Biochemist: The target is the E6 protein of Mastomys natalensis papillomavirus: MDRTVHSFVERLGIPREDLLLPCTFCSRFLTQEELTAFDFSAFNLVWRGRCAHGICTACARVCASLDLFLHHQNSRPLADVLRDENLTLHGLKARCRVCMKILSVTEKLECAERGESFAKVRGQWRARCRICKPV

The starting design is a 63-residue minibinder: MSKRLKEILNASKSIVRYYFRKRYKKYKNEKYREKAKKAFREFFKELGLSEEEINLLLKKIFQ

Backbone model:
């Protein structure tokens, strides 16, 4: 089963603009902006039988908030995370705690520079991306 | 109610229904229900909603 929008539309032989991808939570079809950003955000398609679903921006933000509040384990500075997990900065997979997009290396460093600890949620690390960072 | 608030409400209801659907027993558990309400309250505060708007949304989500 395809994980990405790119793989899915390529297999179907259609342009991305023609894809009608429902949100797995609210069933609204993703907008073109949401489809374009889906793979960049490193989201995975959710398969229910042979029907693919994505996640819309509003539902992703609600999920991120619930996940953090309900399933937060601990918080650690980036240096401690890398040391304790035996990971390189590049090798550390972290998502935005607000919008769930995958964080770039630069975004991880920006979090550390502003003194933001990384939150561990369901065994995965979260911090704020450049768009969702505090003012 | 603004278009943005309606969208947030719809997403919140969808998440509650979907997330707790197969954990129906846990959703009836008052402790778990109260934890979910706290999570939504903090989320809505981060969005800048007033206490009146927050209370209205929580009522609509958890009726």
């Amino acid at each position: 089963m395809d994980r990405t929008v790119h793989s899915f539309v390529e297999r179907l032989g259609i342009p991305r603009e023609d894809l009608l991808l429902p949100c797995t939570f609210c069933s609204r079809f993703l907008t073109q902006e949401e489809l374009t950003a889906f793979d960049f955000s490193a989201f995975n398609l959710v398969w229910r039988g042979r029907c693919a679903h994505g996640i819309c921006t509003a539902c992703a933000r609600v999920c991120a908030s619930l996940d953090l509040f309900l399933h937060h384990q601990n918080s650690r500075p980036l240096a401690d995370v890398l040391r304790d997990e035996n990971l390189t900065l590049h090798g550390l997979k972290a998502r935005c705690r607000v919008c769930m997009k995958i964080l770039s290396v630069t975004e991880k460093l920006e979090c550390a520079e502003r003194g933001e600890s990384f939150a561990k949620v369901r065994g995965q690390w979260r911090a704020r991306c450049r768009i969702c960072k505090p003012v | 109610m603004s278009k943005r608030l309606k969208e947030i409400l719809n997403a919140s209801k969808s998440i509650v229904r979907y997330y707790f659907r197969k954990r129906y027993k846990k959703y009836k558990n008052e402790k778990y229900r109260e934890k979910a309400k706290k999570a939504f309250r903090e989320f809505f505060k981060e969005l800048g909603l007033s206490e009146e708007e927050i209370n209205l949304l929580l009522k609509k989500i958890f009726q």

How does it sit on the target?

Structural biologist: It has three helices, but no reliable placement on E6. All structures and binding outcomes here are computational estimates, and none has been measured. Each mutant is compared with the current lead, initially this design.

Biochemist: What do the binder mutations Tyr18→Phe, Ala39→Leu and Phe43→Gln do?

Structural biologist: Position 18 is in helix 1 and the others in helix 2, with no assignable contacts. Predicted binding is weaker. The mutant also lacks a reliable placement, so contacts cannot explain why.

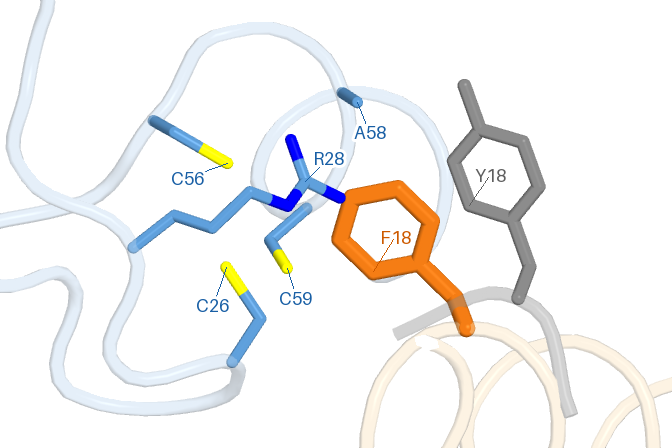
Tyr18→Phe near target Cys26, Ala58 and Cys59, with the old binder overlaid on the new pose, the old side chain gray, the new orange and target residues blue. Throughout, dashed lines are the polar contacts of just the one model drawn; the text counts only contacts that most of the models share.

Biochemist: And Glu7→Lys, Leu56→Lys and Lys60→Glu?

Structural biologist: Glu7 in helix 1 and the other two in helix 3 have no known partners. Predicted binding is essentially unchanged and the pose remains uncertain, so the starting design stays.

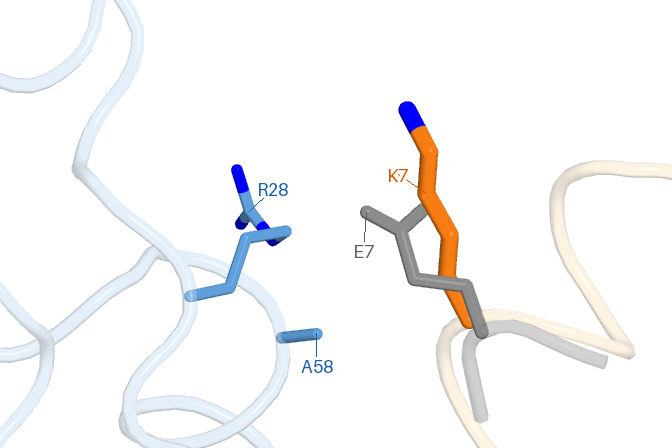
Glu7→Lys with target Arg28 and Ala58.

Biochemist: What about Tyr18→Lys, Arg21→Asp, Ala39→Ile and Phe43→Asp?

Structural biologist: Arg21 is in the loop after helix 1, and none of the four has defined contacts. The mutant roughly matches the current lead in silico, still has no settled position, and is not kept.

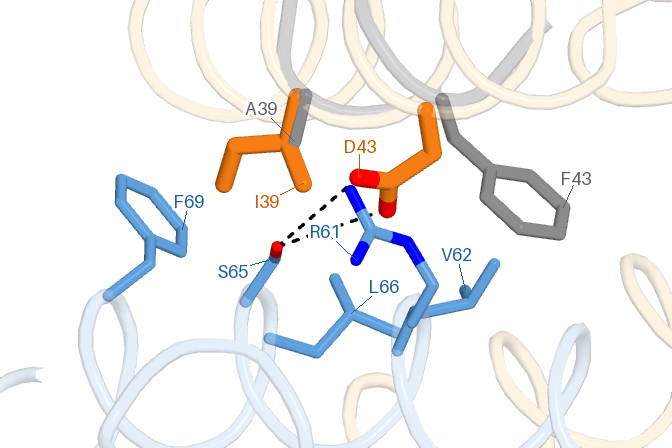
Phe43→Asp and Ala39→Ile, overlaid on the new pose, with target Val62, Ser65 and Leu66.

Biochemist: How about Ser14→Ile, Lys38→Glu and Ala39→Ile?

Structural biologist: These sites in helices 1 and 2 likewise begin without defined partners. The mutant outperforms the starting design in silico and becomes the current lead. A pose emerges, with Ile14 against target Phe25, Ile39 against target Ser65 and Leu66, and Glu38 making no consistent contact. The isoleucines plausibly supply hydrophobic bulk that serine and alanine lack, though Ile39 brings no gain in the previous combination, and no mutation earns the credit alone.

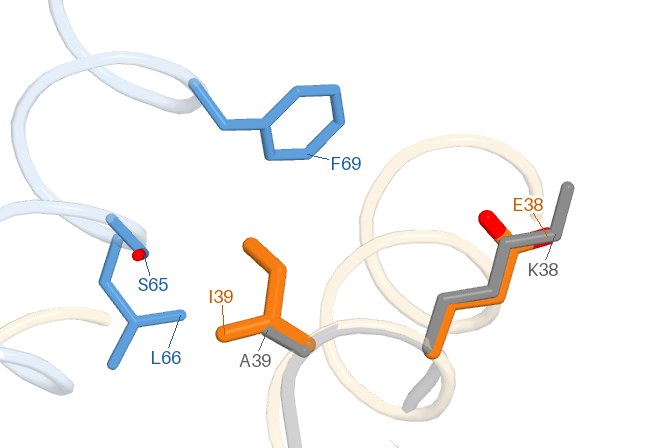
Ala39→Ile and Lys38→Glu, overlaid on the new pose, with target Ser65, Leu66 and Phe69.

Biochemist: What happens with Tyr27→Leu, Phe43→His, Leu47→Phe and Lys60→Glu?

Structural biologist: Of these, only Phe43 engages the target, at Ala58 and Val62. Predicted binding is weaker. His43 meets target Arg61 and Val62 and hydrogen-bonds to Ser65. That bond may not repay putting a more polar ring on a hydrophobic patch, although the other mutations, still off the interface, could contribute.

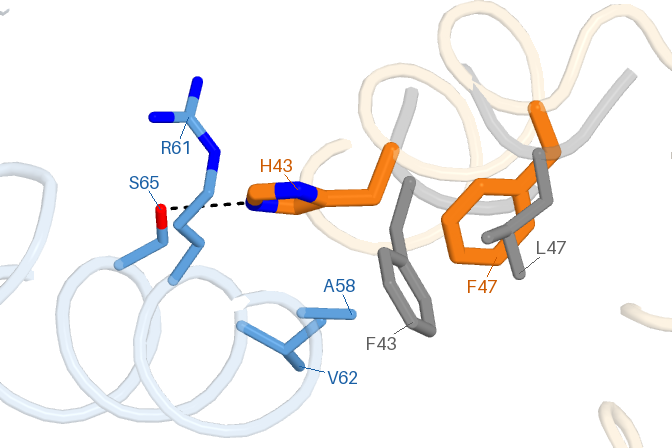
Phe43→His and Leu47→Phe with target Ala58, Arg61, Val62 and Ser65.

Biochemist: And Arg23→Asn, Lys25→Glu and Lys60→Glu?

Structural biologist: Neither the two loop residues nor Lys60 holds on to E6. This mutant underperforms in silico. Asn23 grazes target Leu70 and His71, while binder Ile14, Ile15 and Tyr19 lose their packing against target Phe25, Cys63 and Leu70, respectively. Changing these charges may shift how the binder sits.

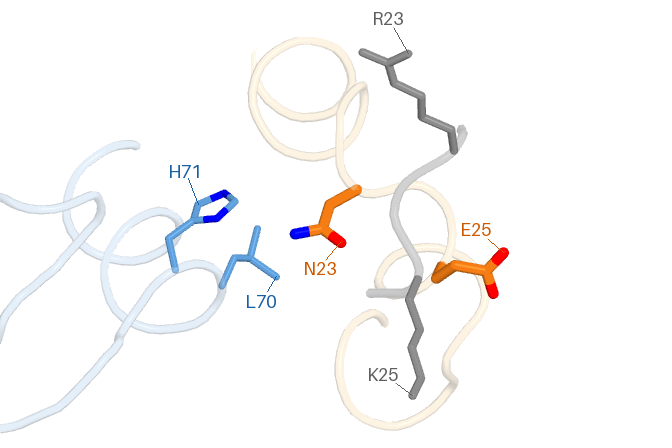
Arg23→Asn and Lys25→Glu, overlaid on the new pose, with target Leu70 and His71.

Biochemist: What do Tyr18→Arg, Lys31→Tyr and Leu47→Met do?

Structural biologist: Lys31 in helix 2 brushes target Phe69, and the others have no regular partner. Predicted binding is stronger, making this the current lead. Tyr31 rests on target Phe69 and Arg18 on target Phe25, while Met47 stays free. Both tyrosine's ring and arginine's flat, charged tip suit aromatic surfaces, which may explain the gain. Binder Tyr19 also gains a backbone hydrogen bond to target His71, giving up one to Cys63 and its packing against Leu66 and Leu70.

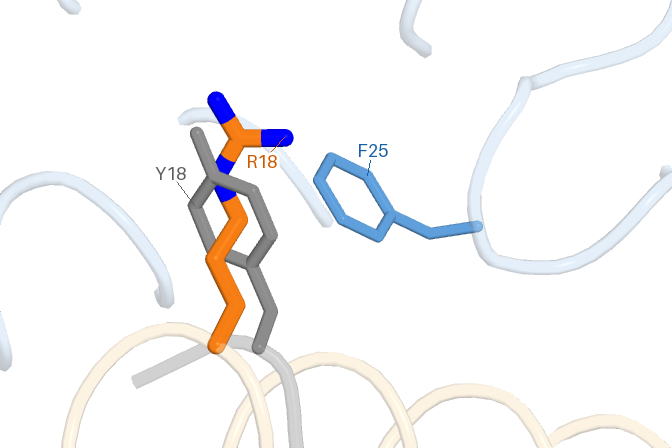
Tyr18→Arg with target Phe25.

Biochemist: What about Glu7→Lys, Tyr24→Lys and Tyr31→Lys?

Structural biologist: Glu7 skims target Cys26 and Arg28, while Tyr24 lies against target His71 and Tyr31 against target Phe69. The mutant underperforms in silico. Lys24 loses contact, and Lys7 and Lys31 only graze target Cys26 and Phe69, respectively. Binder Ile39 also leaves that phenylalanine, and Tyr19 resumes its earlier contacts. Lysine probably replaces the two aromatic rings poorly.

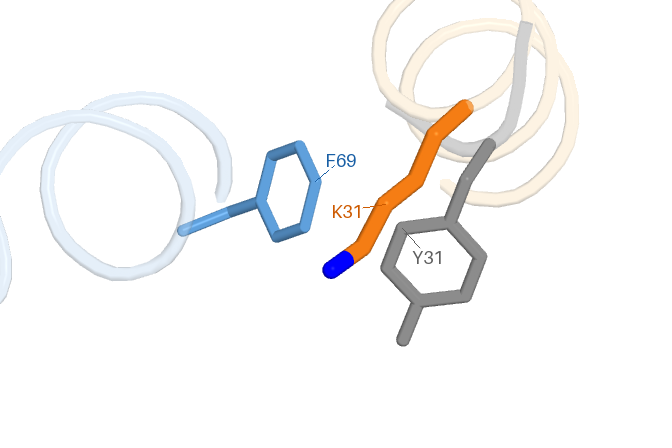
Tyr31→Lys with target Phe69.

Biochemist: And Lys3→Leu, Leu5→Ala, Lys25→Glu and Phe44→Trp?

Structural biologist: They span helix 1, the loop and helix 2, all without steady target contact. Predicted binding is much stronger, and this becomes the current lead. The new side chains also stay off E6. Elsewhere, binder Phe43, Glu46 and Met47 gain contacts with target Cys59, Ala58 and Cys26, respectively, while binder Ile15 leaves target Cys59 and Val62. Altered internal packing might reseat the helices, but direct contacts at the mutated sites explain nothing.

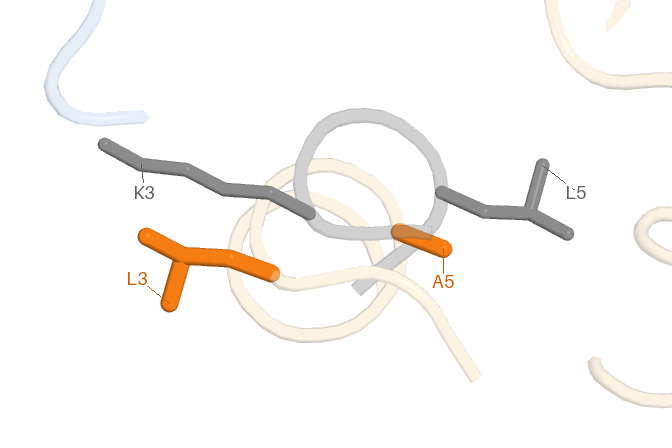
Lys3→Leu and Leu5→Ala, with no target residue near enough to draw.

Biochemist: How do Tyr32→Trp, Lys35→Trp, Phe43→Leu and Glu46→Val fare?

Structural biologist: All lie along helix 2. Tyr32 and Lys35 share target Phe69, with Tyr32 also reaching Leu70. Phe43 covers target Ala58, Cys59 and Val62, and Glu46 meets that same alanine. Predicted binding is much weaker, and no reliable pose remains. The tryptophans may crowd one end of the interface while smaller side chains underfill the other.

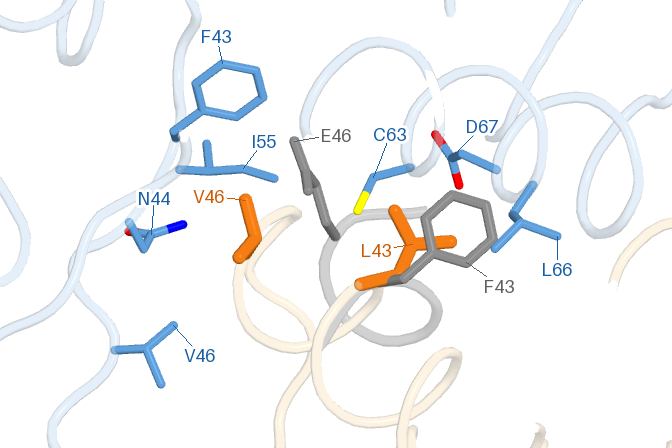
Binder Phe43→Leu and Glu46→Val, overlaid on the new pose, with target Ile55, Cys63 and Leu66.

Biochemist: What about Arg4→Ile, Phe20→Tyr, Lys26→Ile and Tyr32→Phe?

Structural biologist: Arg4 in helix 1 hydrogen-bonds to the backbone of target Cys26 and lies against it and Arg28. Phe20 and Tyr32 touch target Leu70, whose backbone bonds to Lys26, and Tyr32 also meets target Phe69. The mutant underperforms badly in silico. It sits differently, with none of the four new residues engaged. Isoleucine side chains cannot make those hydrogen bonds, which may matter.

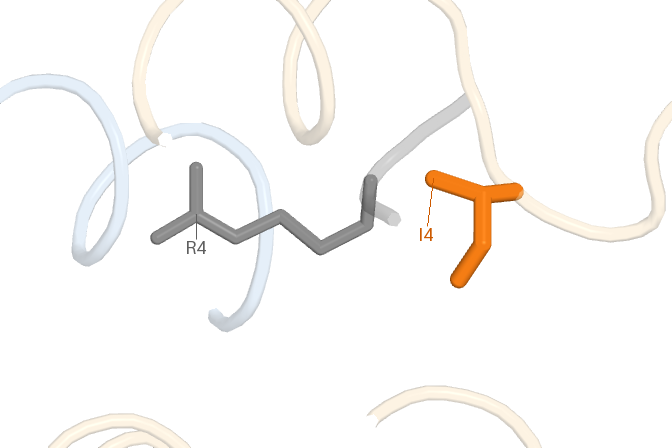
Arg4→Ile, overlaid on the new pose, with no target residue near enough to draw.

Biochemist: And Lys26→Ile, Lys35→Ile and Ala36→Tyr?

Structural biologist: Lys26 bonds to target Leu70, Lys35 leans on target Phe69, and Ala36 just reaches target Leu66 and Phe69. Predicted binding is far weaker, with no dependable placement. Losing the loop's hydrogen bond or forcing tyrosine into an alanine-sized space could be responsible.

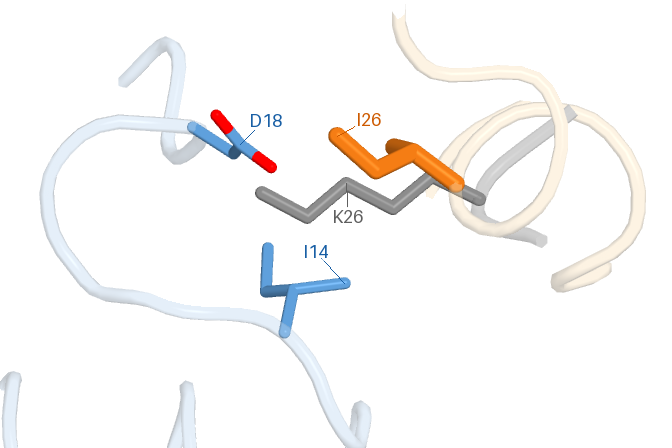
Lys26→Ile, overlaid on the new pose, with target Ile14 and Asp18.

Biochemist: What happens with Arg18→Asp, Tyr19→Val and Ala36→Phe?

Structural biologist: Arg18 now only brushes target Phe25, as Ala36 does target Leu66 and Phe69. Tyr19 spreads over target Cys63, Leu66 and Asp67, and its backbone bonds to His71. This mutant underperforms by a wide margin in silico, and its pose is unresolved. Valine probably cannot cover tyrosine's footprint, and a ring at position 36 may again crowd the interface.

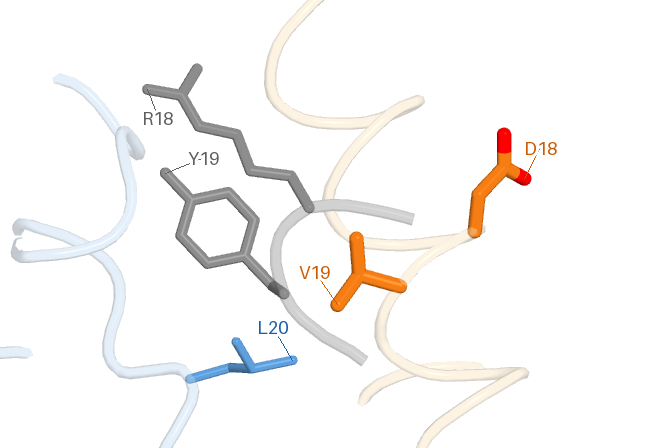
Tyr19→Val and Arg18→Asp, overlaid on the new pose, with target Leu20.

Biochemist: How about Lys6→Arg, Lys26→Leu and Phe43→His?

Structural biologist: Lys6 has no partner, Lys26 bonds to target Leu70, and Phe43 covers target Ala58, Cys59 and Val62. Predicted binding is weaker. Arg6 stays free, Leu26 trades the bond for packing, and His43 loses target Cys59. Among other shifts, binder Tyr19 and Tyr24 release target His71, and binder Arg18 nears the like-charged target Arg48. Histidine again seems a poor substitute, though its effect is not isolated.

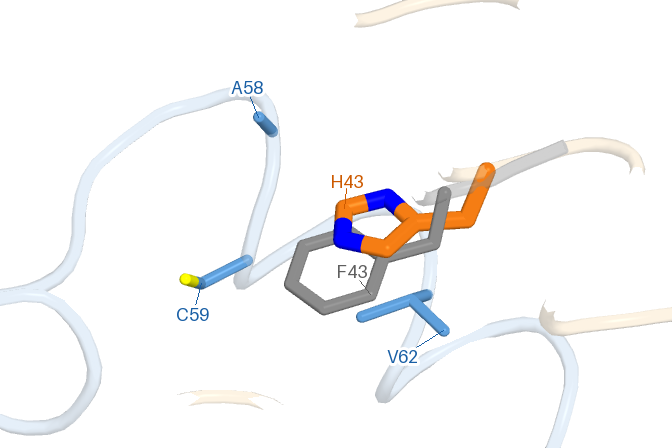
Phe43→His with target Ala58, Cys59 and Val62.

Biochemist: What do Ala11→Phe, Lys35→Phe and Glu46→Gln do?

Structural biologist: Ala11 in helix 1 nestles against target Phe25 and Cys26, while Lys35 meets target Phe69 and Glu46 target Ala58. Predicted binding is much weaker, leaving no trustworthy pose. One plausible cause is that phenylalanine cannot fit where Ala11 approaches so closely.

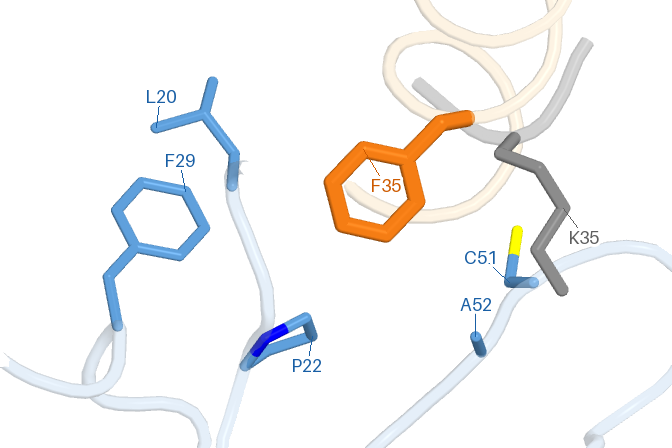
Lys35→Phe, overlaid on the new pose, with target Leu20, Pro22 and Phe29.

Biochemist: And Glu7→Lys, Arg18→Tyr, Tyr31→Lys and Met47→Leu?

Structural biologist: Glu7 and Arg18 lightly touch the target's Phe25 loop, Tyr31 rests on target Phe69, and Met47 on target Cys26. The mutant greatly underperforms in silico. Lys7 and Tyr18 disengage, Lys31 only skims target Phe69, and Leu47 grazes target Ala58 instead. Binder Tyr19 and Tyr24 also lose target His71. Loosening both ends of the interface probably explains the drop.

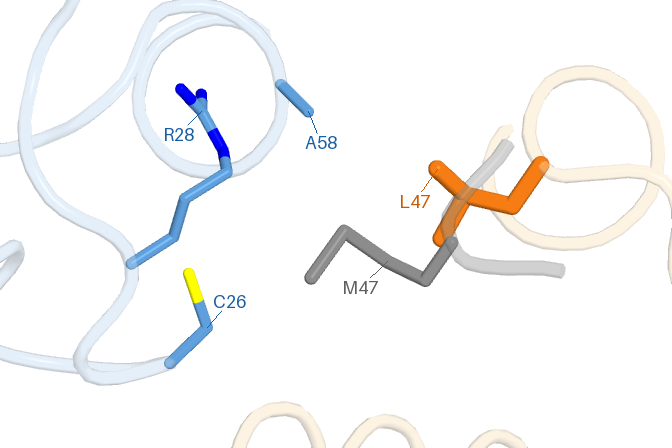
Met47→Leu with target Cys26, Arg28 and Ala58.

Biochemist: What about Arg4→Met, Tyr19→Met, Phe20→Trp and Lys35→Trp?

Structural biologist: Arg4 holds the target's Cys26 backbone, and the other three line the target helix from Cys63 to His71. Predicted binding is far weaker, and the binder cannot be placed reliably. A lost hydrogen bond, a lost tyrosine ring and two bulky tryptophans could all contribute.

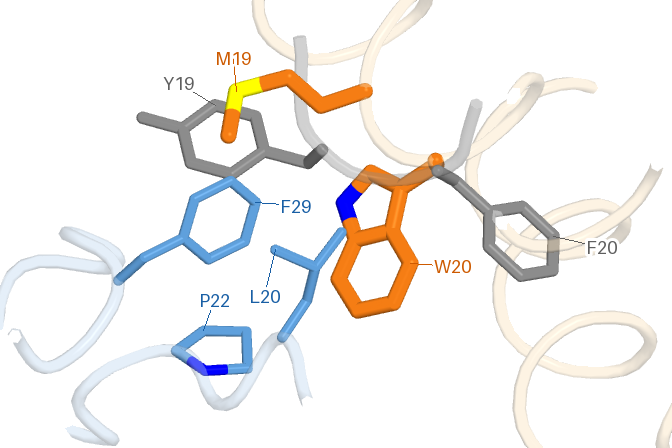
Tyr19→Met and Phe20→Trp, overlaid on the new pose, with target Leu20, Pro22 and Phe29.

Biochemist: Which design comes out best overall?

Structural biologist: The current lead: MSLRAKEILNASKIIVRRYFRKRYEKYKNEYYREKAKEIFREFWKEMGLSEEEINLLLKKIFQ

It combines Ser14→Ile, Lys38→Glu and Ala39→Ile with Tyr18→Arg, Lys31→Tyr and Leu47→Met, plus Lys3→Leu, Leu5→Ala, Lys25→Glu and Phe44→Trp. Its predicted binding is much stronger than the starting design's, and its interface is confidently modelled.

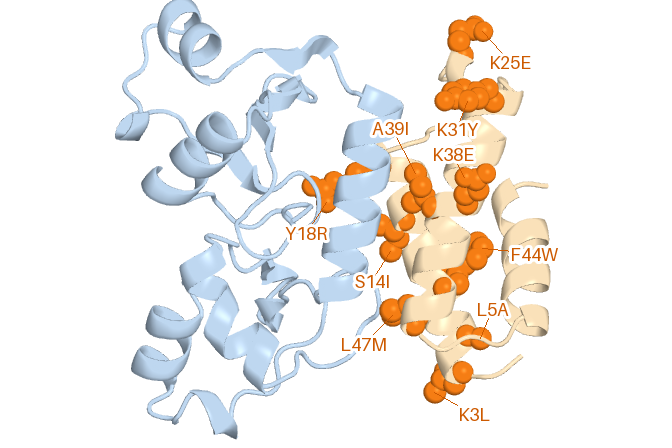
The final complex, with the target pale blue, the binder pale orange and side chains that differ from the start as orange spheres.

Biochemist: So what does this target want from a binder?

Structural biologist: The predictions favor hydrophobic cover over the target's Phe25–Cys26 loop and its helix from Ala58 to His71. Against that loop, they favor a small binder Ala11 with nonpolar Ile14, Ile15 and Met47. Along the helix, they favor binder Ile39 and the rings of Tyr19, Phe40 and Phe43. Around target Phe69, Leu70 and His71, they favor the binder's aromatic Phe20, Tyr24, Tyr31 and Tyr32, alongside Lys35. Binder Arg4 and Lys26 donate hydrogen bonds to the target backbone at either end.

They disfavor combinations that put large rings at binder positions 11, 35 or 36, swap contacting aromatics for smaller or more polar residues, or remove those donors. Positions outside the interface also appear to matter. Because the mutations come in groups, each single-position preference remains an inference.